User: What is the target, and where does the nanobody sit on it?

Advisor: The target is the growth inhibitor PemK from Rhodospirillales. The site combines a loop rich in acidic residues with a neighbouring helical surface. Everything said here about binding, structures and outcomes alike, is computed rather than measured.

User: Here is the target: MPGFEVWDLLKVPFPYTNRPVRQHRPALVVRVVQSAGAPDLLWVLMVTSSSHRRWADDIDIDDFRAAGLPAPSMVRTAKIATIEAADAQRIGTLPAEHREAVMQVVAVLSSSLRDGCPPGQ

And here is the starting nanobody: DVQLVESGGGLVHPGGSLRLSCAASGRTRIIKTSGWFRQAPGKDREFVAAIRWNDGDTYYADSVQGRFTISRDNDKNSVYLQMNSLKPEDTAVYYCAAAYVYRLSTNPKWYYYWGRGTQVTVSS

A model of the two together, with the target as the first chain:
């Protein structure tokens, strides 16, 4: 088993439509899905550089070096993906100080979808 | 962790002014927006105003637009609510709140940290 855990930061392959090779993207594990007879899956939130345009629900990663990231970065909580664990490489872990923020944002967005109400707007 | 402490509440006559302060301490750099909510006895908590720390952008409830001004002082980790032309219906406990995200939200569910509140009473 690949041994990934929630809060692991990963390097995952993601395709660019206008490039001949896949590029790797940082991503944050928020769920590990293990099923008998199937590949292990990870639910991830994409991580992006703080140099990109900020989205309303992004969570900053203040100590990016302690997280294993090469540059100031943000968890893009609105960009969820599912990947096979075999495709991922662990590069670090989300510092504990940001975990509560990520959990709260995910909970608010999920609650609004379940209830059919938009989150706070 | 983050602690929020409100001050500046009190008793004031209609038409008067008060300035509320909210001092934040602890891990304040994780906070991206702050706001003020209020609650009168027997009523639901009501949004008043919000401000984004990084750019100072603001949003106000219709009931206070033009009378109340939210501001921040990044150096003092403080948020203020200047309340002018006060009315009896502004009587409430005022709460400072803070959130992890840049969204200027009117929904209290987005605000994780809350102060204990400060009483504002507008009465003759």
């Amino acid at each position: 088993m690949p041994g990934f855990e929630v809060w692991d930061l990963l390097k995952v392959p993601f395709p660019y439509t206008n490039r001949p090779v896949r590029q790797h993207r940082p991503a944050l594990v928020v769920r590990v899905v293990q099923s008998a007879g199937a590949p292990d899956l990870l639910w991830v939130l994409m991580v992006t550089s703080s140099s990109h345009r900020r989205w309303a629900d992004d969570i900053d990663i203040d100590d990016f070096r302690a997280a294993g990231l090469p540059a100031p970065s943000m968890v893009r909580t609105a960009k969820i993906a599912t990947i096979e664990a075999a495709d991922a490489q662990r590069i670090g872990t989300l510092p504990a100080e940001h975990r509560e923020a990520v959990m709260q944002v995910v909970a608010v967005l999920s609650s609004s979808l379940r209830d059919g109400c938009p989150p706070g707007q | 962790d983050v602690q929020l402490v409100e001050s500046g509440g009190g008793l004031v006559h209609p038409g008067g002014s008060l300035r509320l302060s909210c001092a934040a301490s602890g891990r304040t750099r994780i906070i991206k927006t702050s706001g003020w909510f209020r609650q009168a006895p027997g009523k639901d908590r009501e949004f008043v105003a919000a401000i984004r720390w990084n750019d100072g952008d603001t949003y106000y409830a219709d009931s206070v637009q033009g009378r109340f001004t939210i501001s921040r002082d990044n150096d003092k980790n403080s948020v203020y609510l200047q309340m002018n032309s006060l009315k009896p219906e502004d009587t409430a406990v005022y709460y400072c709140a803070a959130a992890y995200v840049y969204r200027l939200s009117t929904n209290p569910k987005w605000y994780y940290y809350w102060g204990r509140g400060t009483q504002v009473t507008v009465s003759s």

Advisor: Numbering is sequential along each chain, with no antibody scheme. The target's loop spans R54 to D62, and its helical surface E97 to D115. Substituted residues always belong to the binder, and the partners I name belong to the target. Each round is compared with the template, the best design so far.

User: The first round is Y102L with Y111F, both in CDR3. Y102 packs against the target's R54 and A56, hydrogen-bonds to R54 and D60, and pairs backbones with A56. Y111 only grazes Q104. What happens?

Advisor: The pair ranks lower and is dropped. No reliable pose emerges. Leucine may be a poor stand-in for a broad ring, but the two changes cannot be separated.

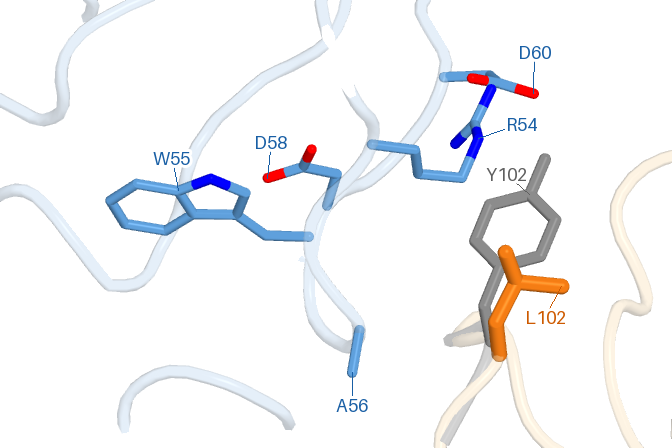
Y102L beside the target's R54, A56 and D60, with the old side chain gray, the new one orange and target residues blue. Dashes in these pictures mark polar contacts in a single prediction; some don't hold up in repeat predictions, and the text doesn't count them.

User: What about K32N with V101Y? K32, in CDR1, forms a salt bridge with D60, and V101 rests against D57.

Advisor: The modelled interface deteriorates sharply, so the template stays. The binder's placement becomes uncertain. Asparagine gives up the charge pairing, and tyrosine may be too bulky for valine's space.

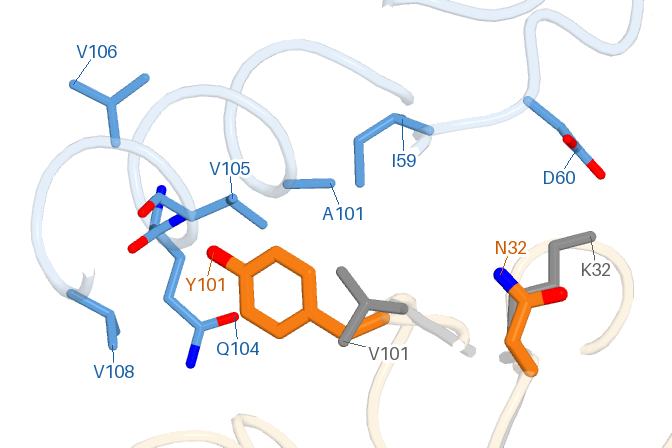
V101Y and K32N, laid onto the earlier pose, near the target's D60, A101 and V105.

User: And W110F with Y112K? W110 lies against D57, V105, V108, L109 and P119. Y112 hydrogen-bonds to E100 and packs on it and Q104.

Advisor: They are predicted to be harmless, but are not adopted. F110 touches only V108, while K112 forms a salt bridge with E100 and still meets Q104. The binder's R27 loses a hydrogen bond, and R29 its salt bridge. The new charge pair may offset these losses.

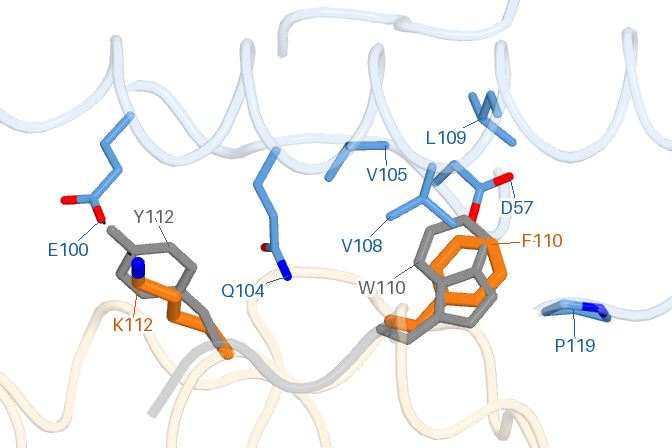
W110F and Y112K with the target's E100, Q104 and V108.

User: K109 hydrogen-bonds through its backbone to Q104. How does K109R fare?

Advisor: It ranks about level, and lysine stays. Arginine keeps that bond and adds one to S111, which apparently contributes little.

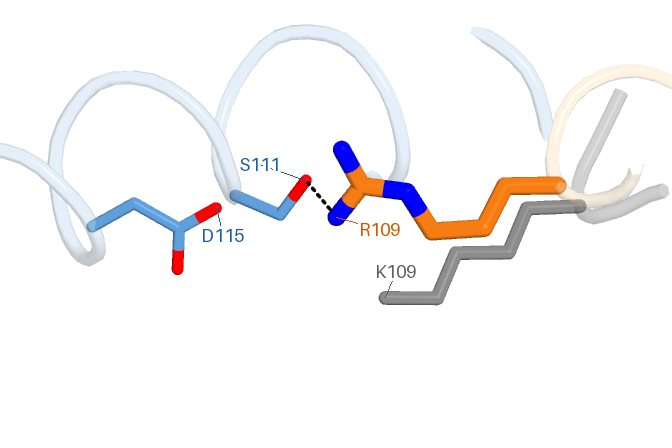
K109R near the target's S111 and D115.

User: What does Y102W do to the tyrosine's packing and hydrogen bonds at the target loop?

Advisor: The ranking hardly moves, so the template stands. Tryptophan keeps the packing on R54 and A56 and the backbone pairing, and the binder's K109 gains contact with V108. The side-chain hydrogen bonds vanish, suggesting that the ring matters more than the hydroxyl.

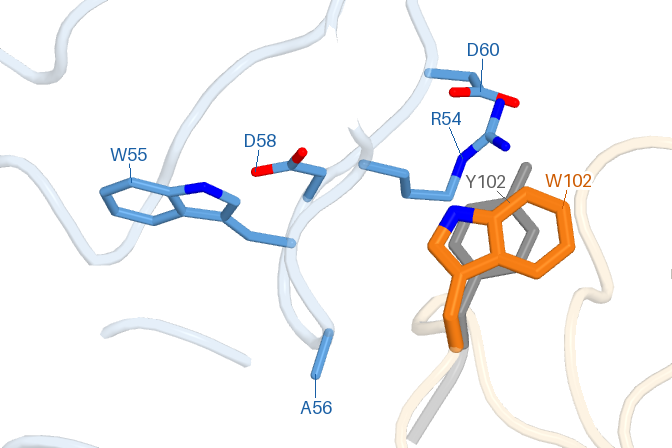
Y102W beside the target's R54, A56 and D60.

User: R29, in CDR1, packs against D62 and forms a salt bridge with it. What about R29S?

Advisor: It is predicted to be harmless, though not kept. Serine just brushes D62, and the binder's Y100 slips off Q104. This salt bridge seems dispensable.

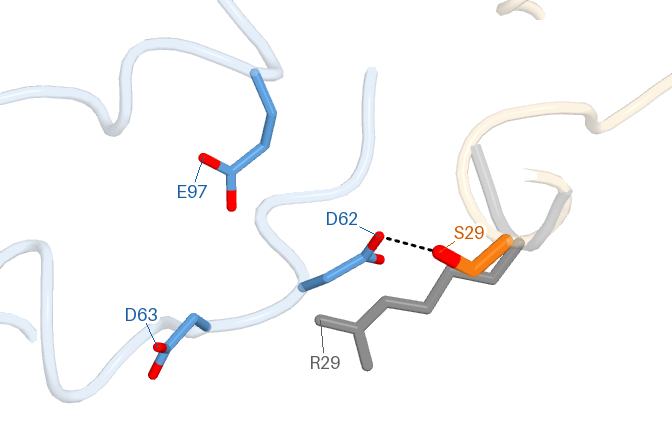
R29S near the target's D62, D63 and E97.

User: Next are N54D in CDR2 and T106G in CDR3. Neither original residue touches the target consistently.

Advisor: This design ranks higher and becomes the template. The binder's D54 forms a salt bridge with the target's R54, while G106 finds no steady partner. The binder's R27 loses its hydrogen bond to E97, and W110 its contact with V105. The charge pair is a plausible cause, although glycine could also ease the loop's shape.

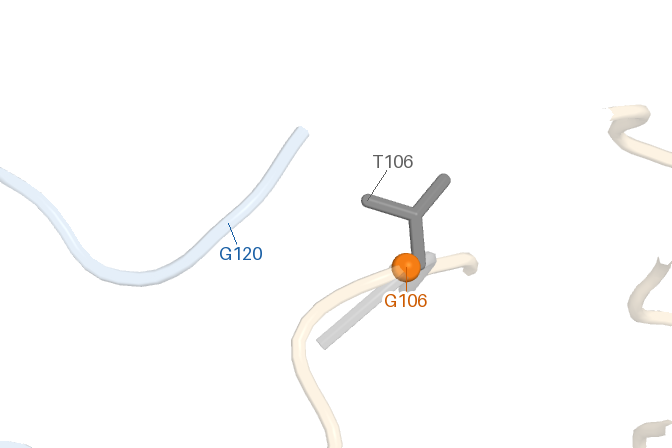
T106G near the target's G120.

User: What of R103K with L104Q? R103 packs and pairs backbones with A56, forms a salt bridge with D57, and hydrogen-bonds to G120's backbone. L104 skims Q121.

Advisor: The result is far inferior by the score and is discarded. It has no dependable pose. Lysine keeps the charge but may not reproduce arginine's forked hydrogen bonding; glutamine could share the blame.

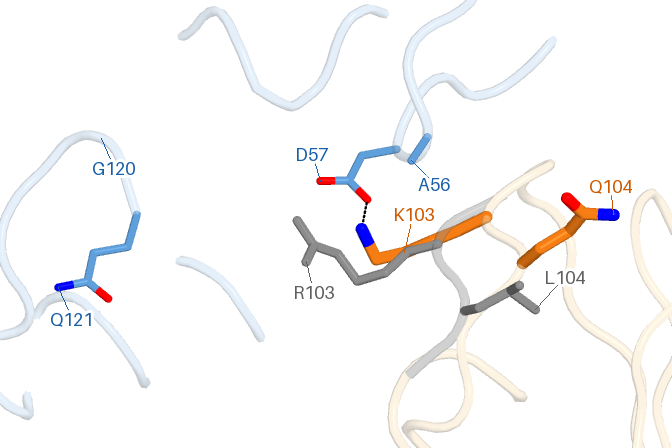
R103K and L104Q with the target's A56, D57, G120 and Q121.

User: And Y112K alone, replacing the ring that meets E100 and Q104?

Advisor: It ranks about the same, so tyrosine stays. Lysine forms a salt bridge with E100 but leaves Q104. The binder's Y102 gains packing on D60, and W110 on V105. Charge pairing seems a fair exchange for the ring.

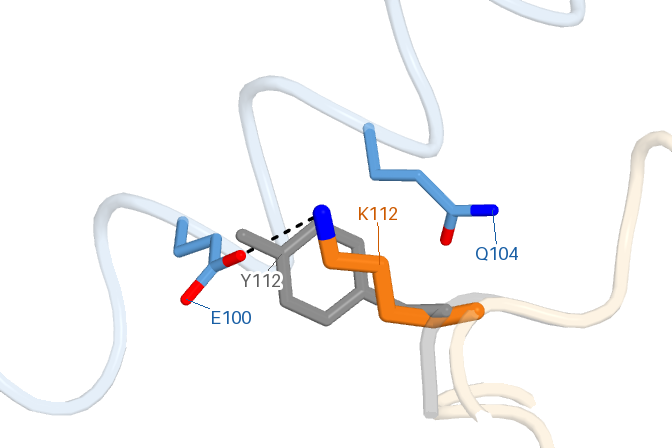
Y112K beside the target's E100 and Q104.

User: Now Y102N with S105R. Y102 contacts R54, A56 and D60, while S105 lightly touches G120 and Q121.

Advisor: They are predicted to be very harmful and are left behind. The model cannot settle on a pose. Losing the ring is a likely cause, though the added arginine might also crowd the target's tail.

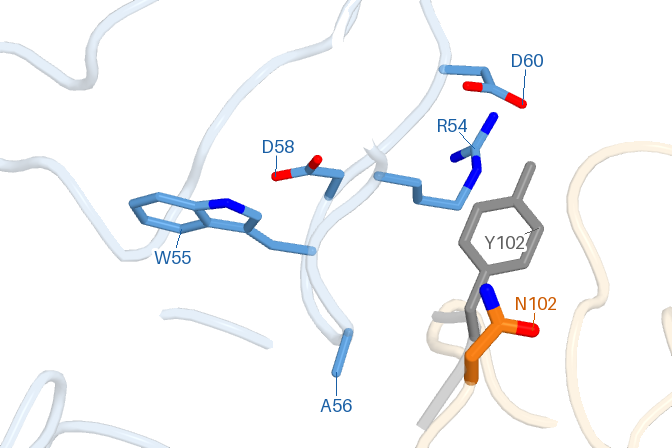
Y102N beside the target's R54, A56 and D60.

User: How about R29K with Y102W? R29 still pairs with D62, and Y102 has those same loop contacts.

Advisor: The modelled interface improves, and both join the template. K29 has no steady partner. W102 keeps the packing and backbone pairing without the bond to D60, and the binder's R103 stops packing on A56. These contacts do not explain the gain, and Y102W alone was neutral on the earlier template.

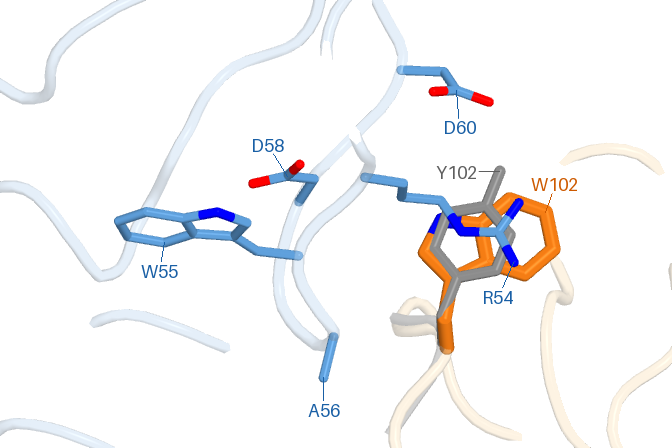
Y102W with the target's R54, A56 and D60.

User: What follows from Y100I with K109T? Y100 packs on A101 and Q104, and K109 on V108.

Advisor: The design ranks far lower and is set aside. No trustworthy pose remains. Both replacements are shorter and branch near the backbone, so they may fail to reach across the helix.

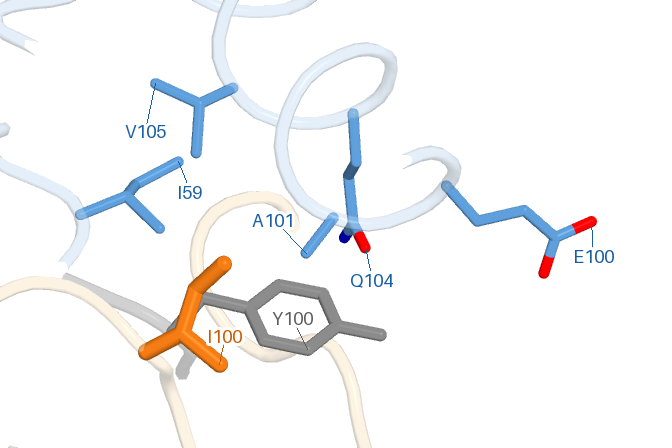
Y100I near the target's A101, Q104 and V105.

User: And K32R with Y112M? K32 pairs with D60, and Y112 meets E100 and Q104.

Advisor: That pair is inferior by the score, so the template holds. R32 keeps the salt bridge. M112 packs on E100, A101 and Q104 but makes no hydrogen bond. The binder's W110 gains V105, while Y100 loses Q104 and K109 loses V108. Leaving E100 without its polar partner may be the cost.

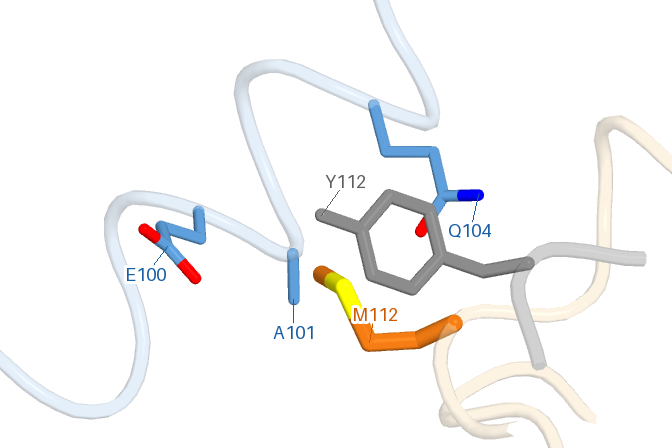
Y112M beside the target's E100, A101 and Q104.

User: What about D54Y with Y112R? The binder's D54 pairs with the target's R54, and Y112 still meets E100 and Q104.

Advisor: The modelled interface deteriorates badly, and neither is kept. Y54 merely packs on the target's R54, and the binder's R52 no longer sits near that like charge. R112 forms a salt bridge with E100 but leaves Q104. Since lysine was tolerated at 112, losing the aspartate is the likelier cause.

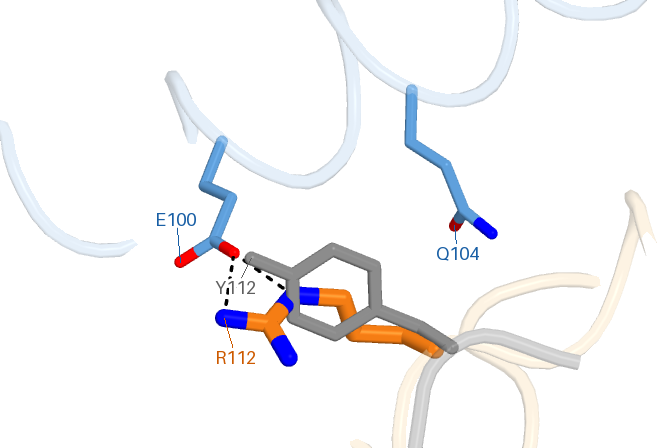
Y112R beside the target's E100 and Q104.

User: Y100 packs on A101 and Q104. What does Y100F do?

Advisor: It is predicted to be helpful and enters the template. Phenylalanine keeps both contacts. The hydroxyl made no hydrogen bond to the target, so removing it may avoid burying an unpaired polar group.

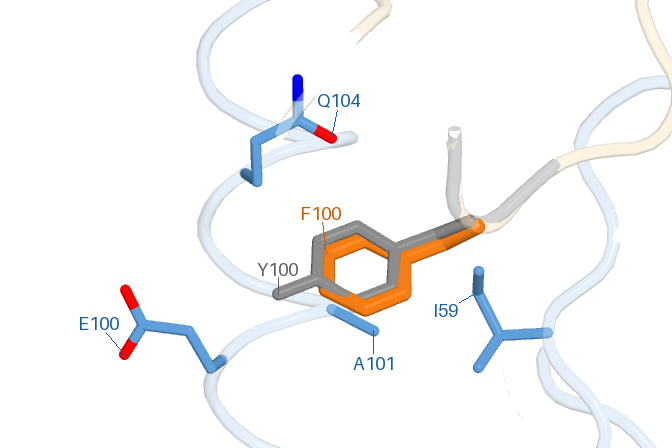
Y100F near the target's I59, A101 and Q104.

User: Then F100R with R103M? F100 lies on A101 and Q104, while R103 pairs with A56's backbone and D57's charge.

Advisor: They rank much lower and are dropped. R100 hydrogen-bonds to H98 and D60's backbone and touches A101, but leaves Q104. M103 keeps the backbone pairing and packs on A56, without the salt bridge. The binder's K109 also loses a bond to S111. The new contacts apparently cannot replace the ring and charge pair.

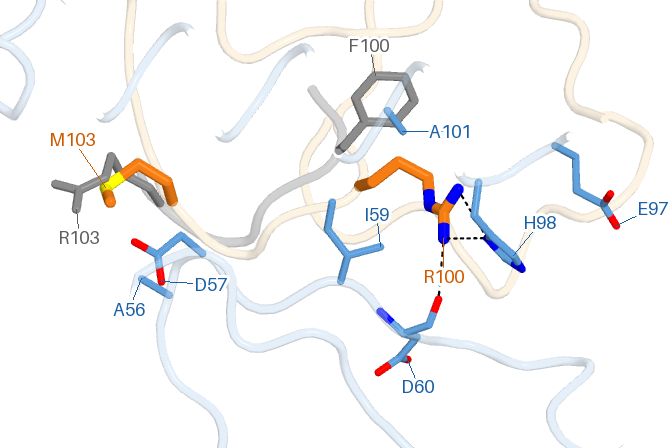
F100R and R103M with the target's A56, D57, D60, H98 and A101.

User: And R103E alone, at that contact with A56 and D57?

Advisor: It is far inferior by the score, so arginine stays. No convincing pose is found. Glutamate would face D57 with a like charge, probably turning attraction into repulsion.

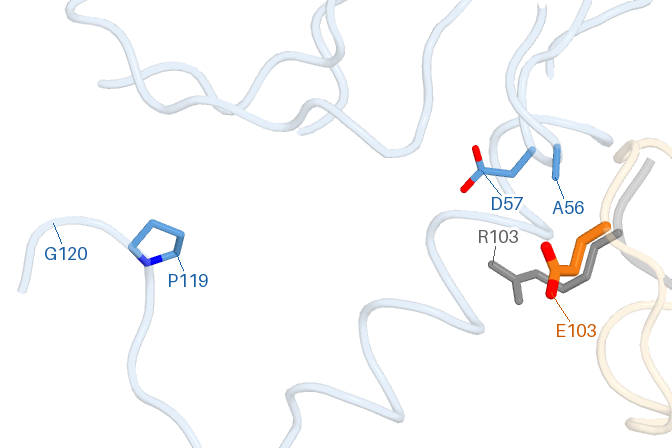
R103E near the target's A56 and D57.

User: What about W102E with Y112H? W102 packs on R54 and pairs backbones with A56; Y112 meets E100 and Q104.

Advisor: The pair is predicted to be strongly harmful and is not retained. The pose is again uncertain. Glutamate removes the ring and adds negative charge near D60, while histidine may not reach E100.

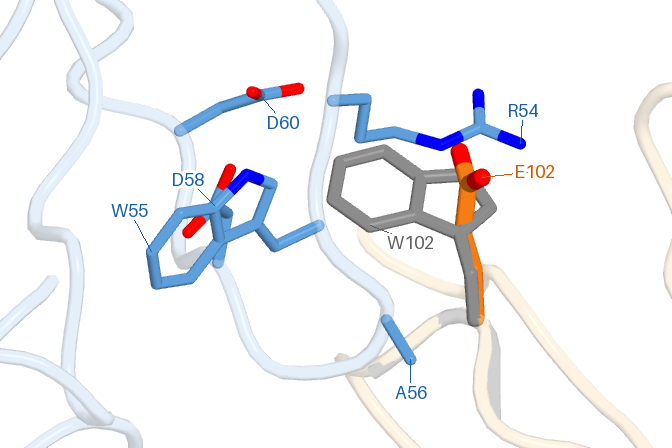
W102E, laid onto the earlier pose, beside the target's R54, A56 and D60.

User: Which design is best overall?

Advisor: The one carrying R29K, N54D, Y100F, Y102W and T106G ranks far higher than the start, with a moderately confident predicted interface.

Its sequence is: DVQLVESGGGLVHPGGSLRLSCAASGRTKIIKTSGWFRQAPGKDREFVAAIRWDDGDTYYADSVQGRFTISRDNDKNSVYLQMNSLKPEDTAVYYCAAAFVWRLSGNPKWYYYWGRGTQVTVSS

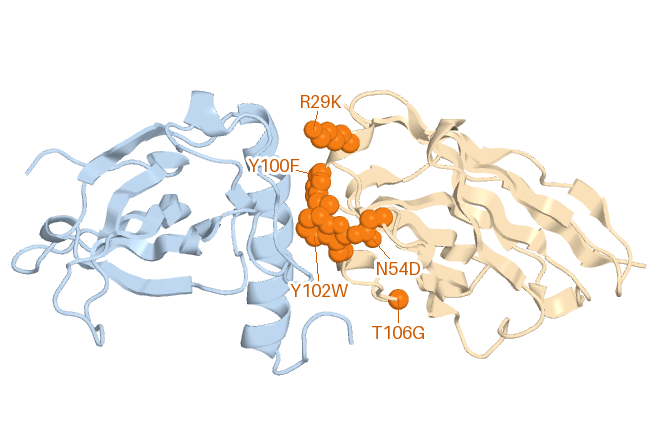
The final complex, with the target pale blue, the binder pale orange and the side chains that differ from the start as orange spheres.

User: So what does this target want from a binder?

Advisor: Along the target loop, the predictions favor arginine at binder position 103 facing D57, and an aromatic ring at 102 against R54, with both backbones bonding to A56. They also favor lysine at 32 facing D60 and aspartate at 54 facing the target's R54, though neither was changed in isolation.

On the helical surface, they favor phenylalanine at binder position 100, an aromatic at 110 against V108, and tyrosine or lysine at 112 as a partner for E100. The salt bridge from binder position 29 appears optional.

The clearest thing to avoid is negative charge at 103. Removing the ring at 100 or 102, or enlarging the valine at 101, also looks risky, although that evidence comes from paired substitutions.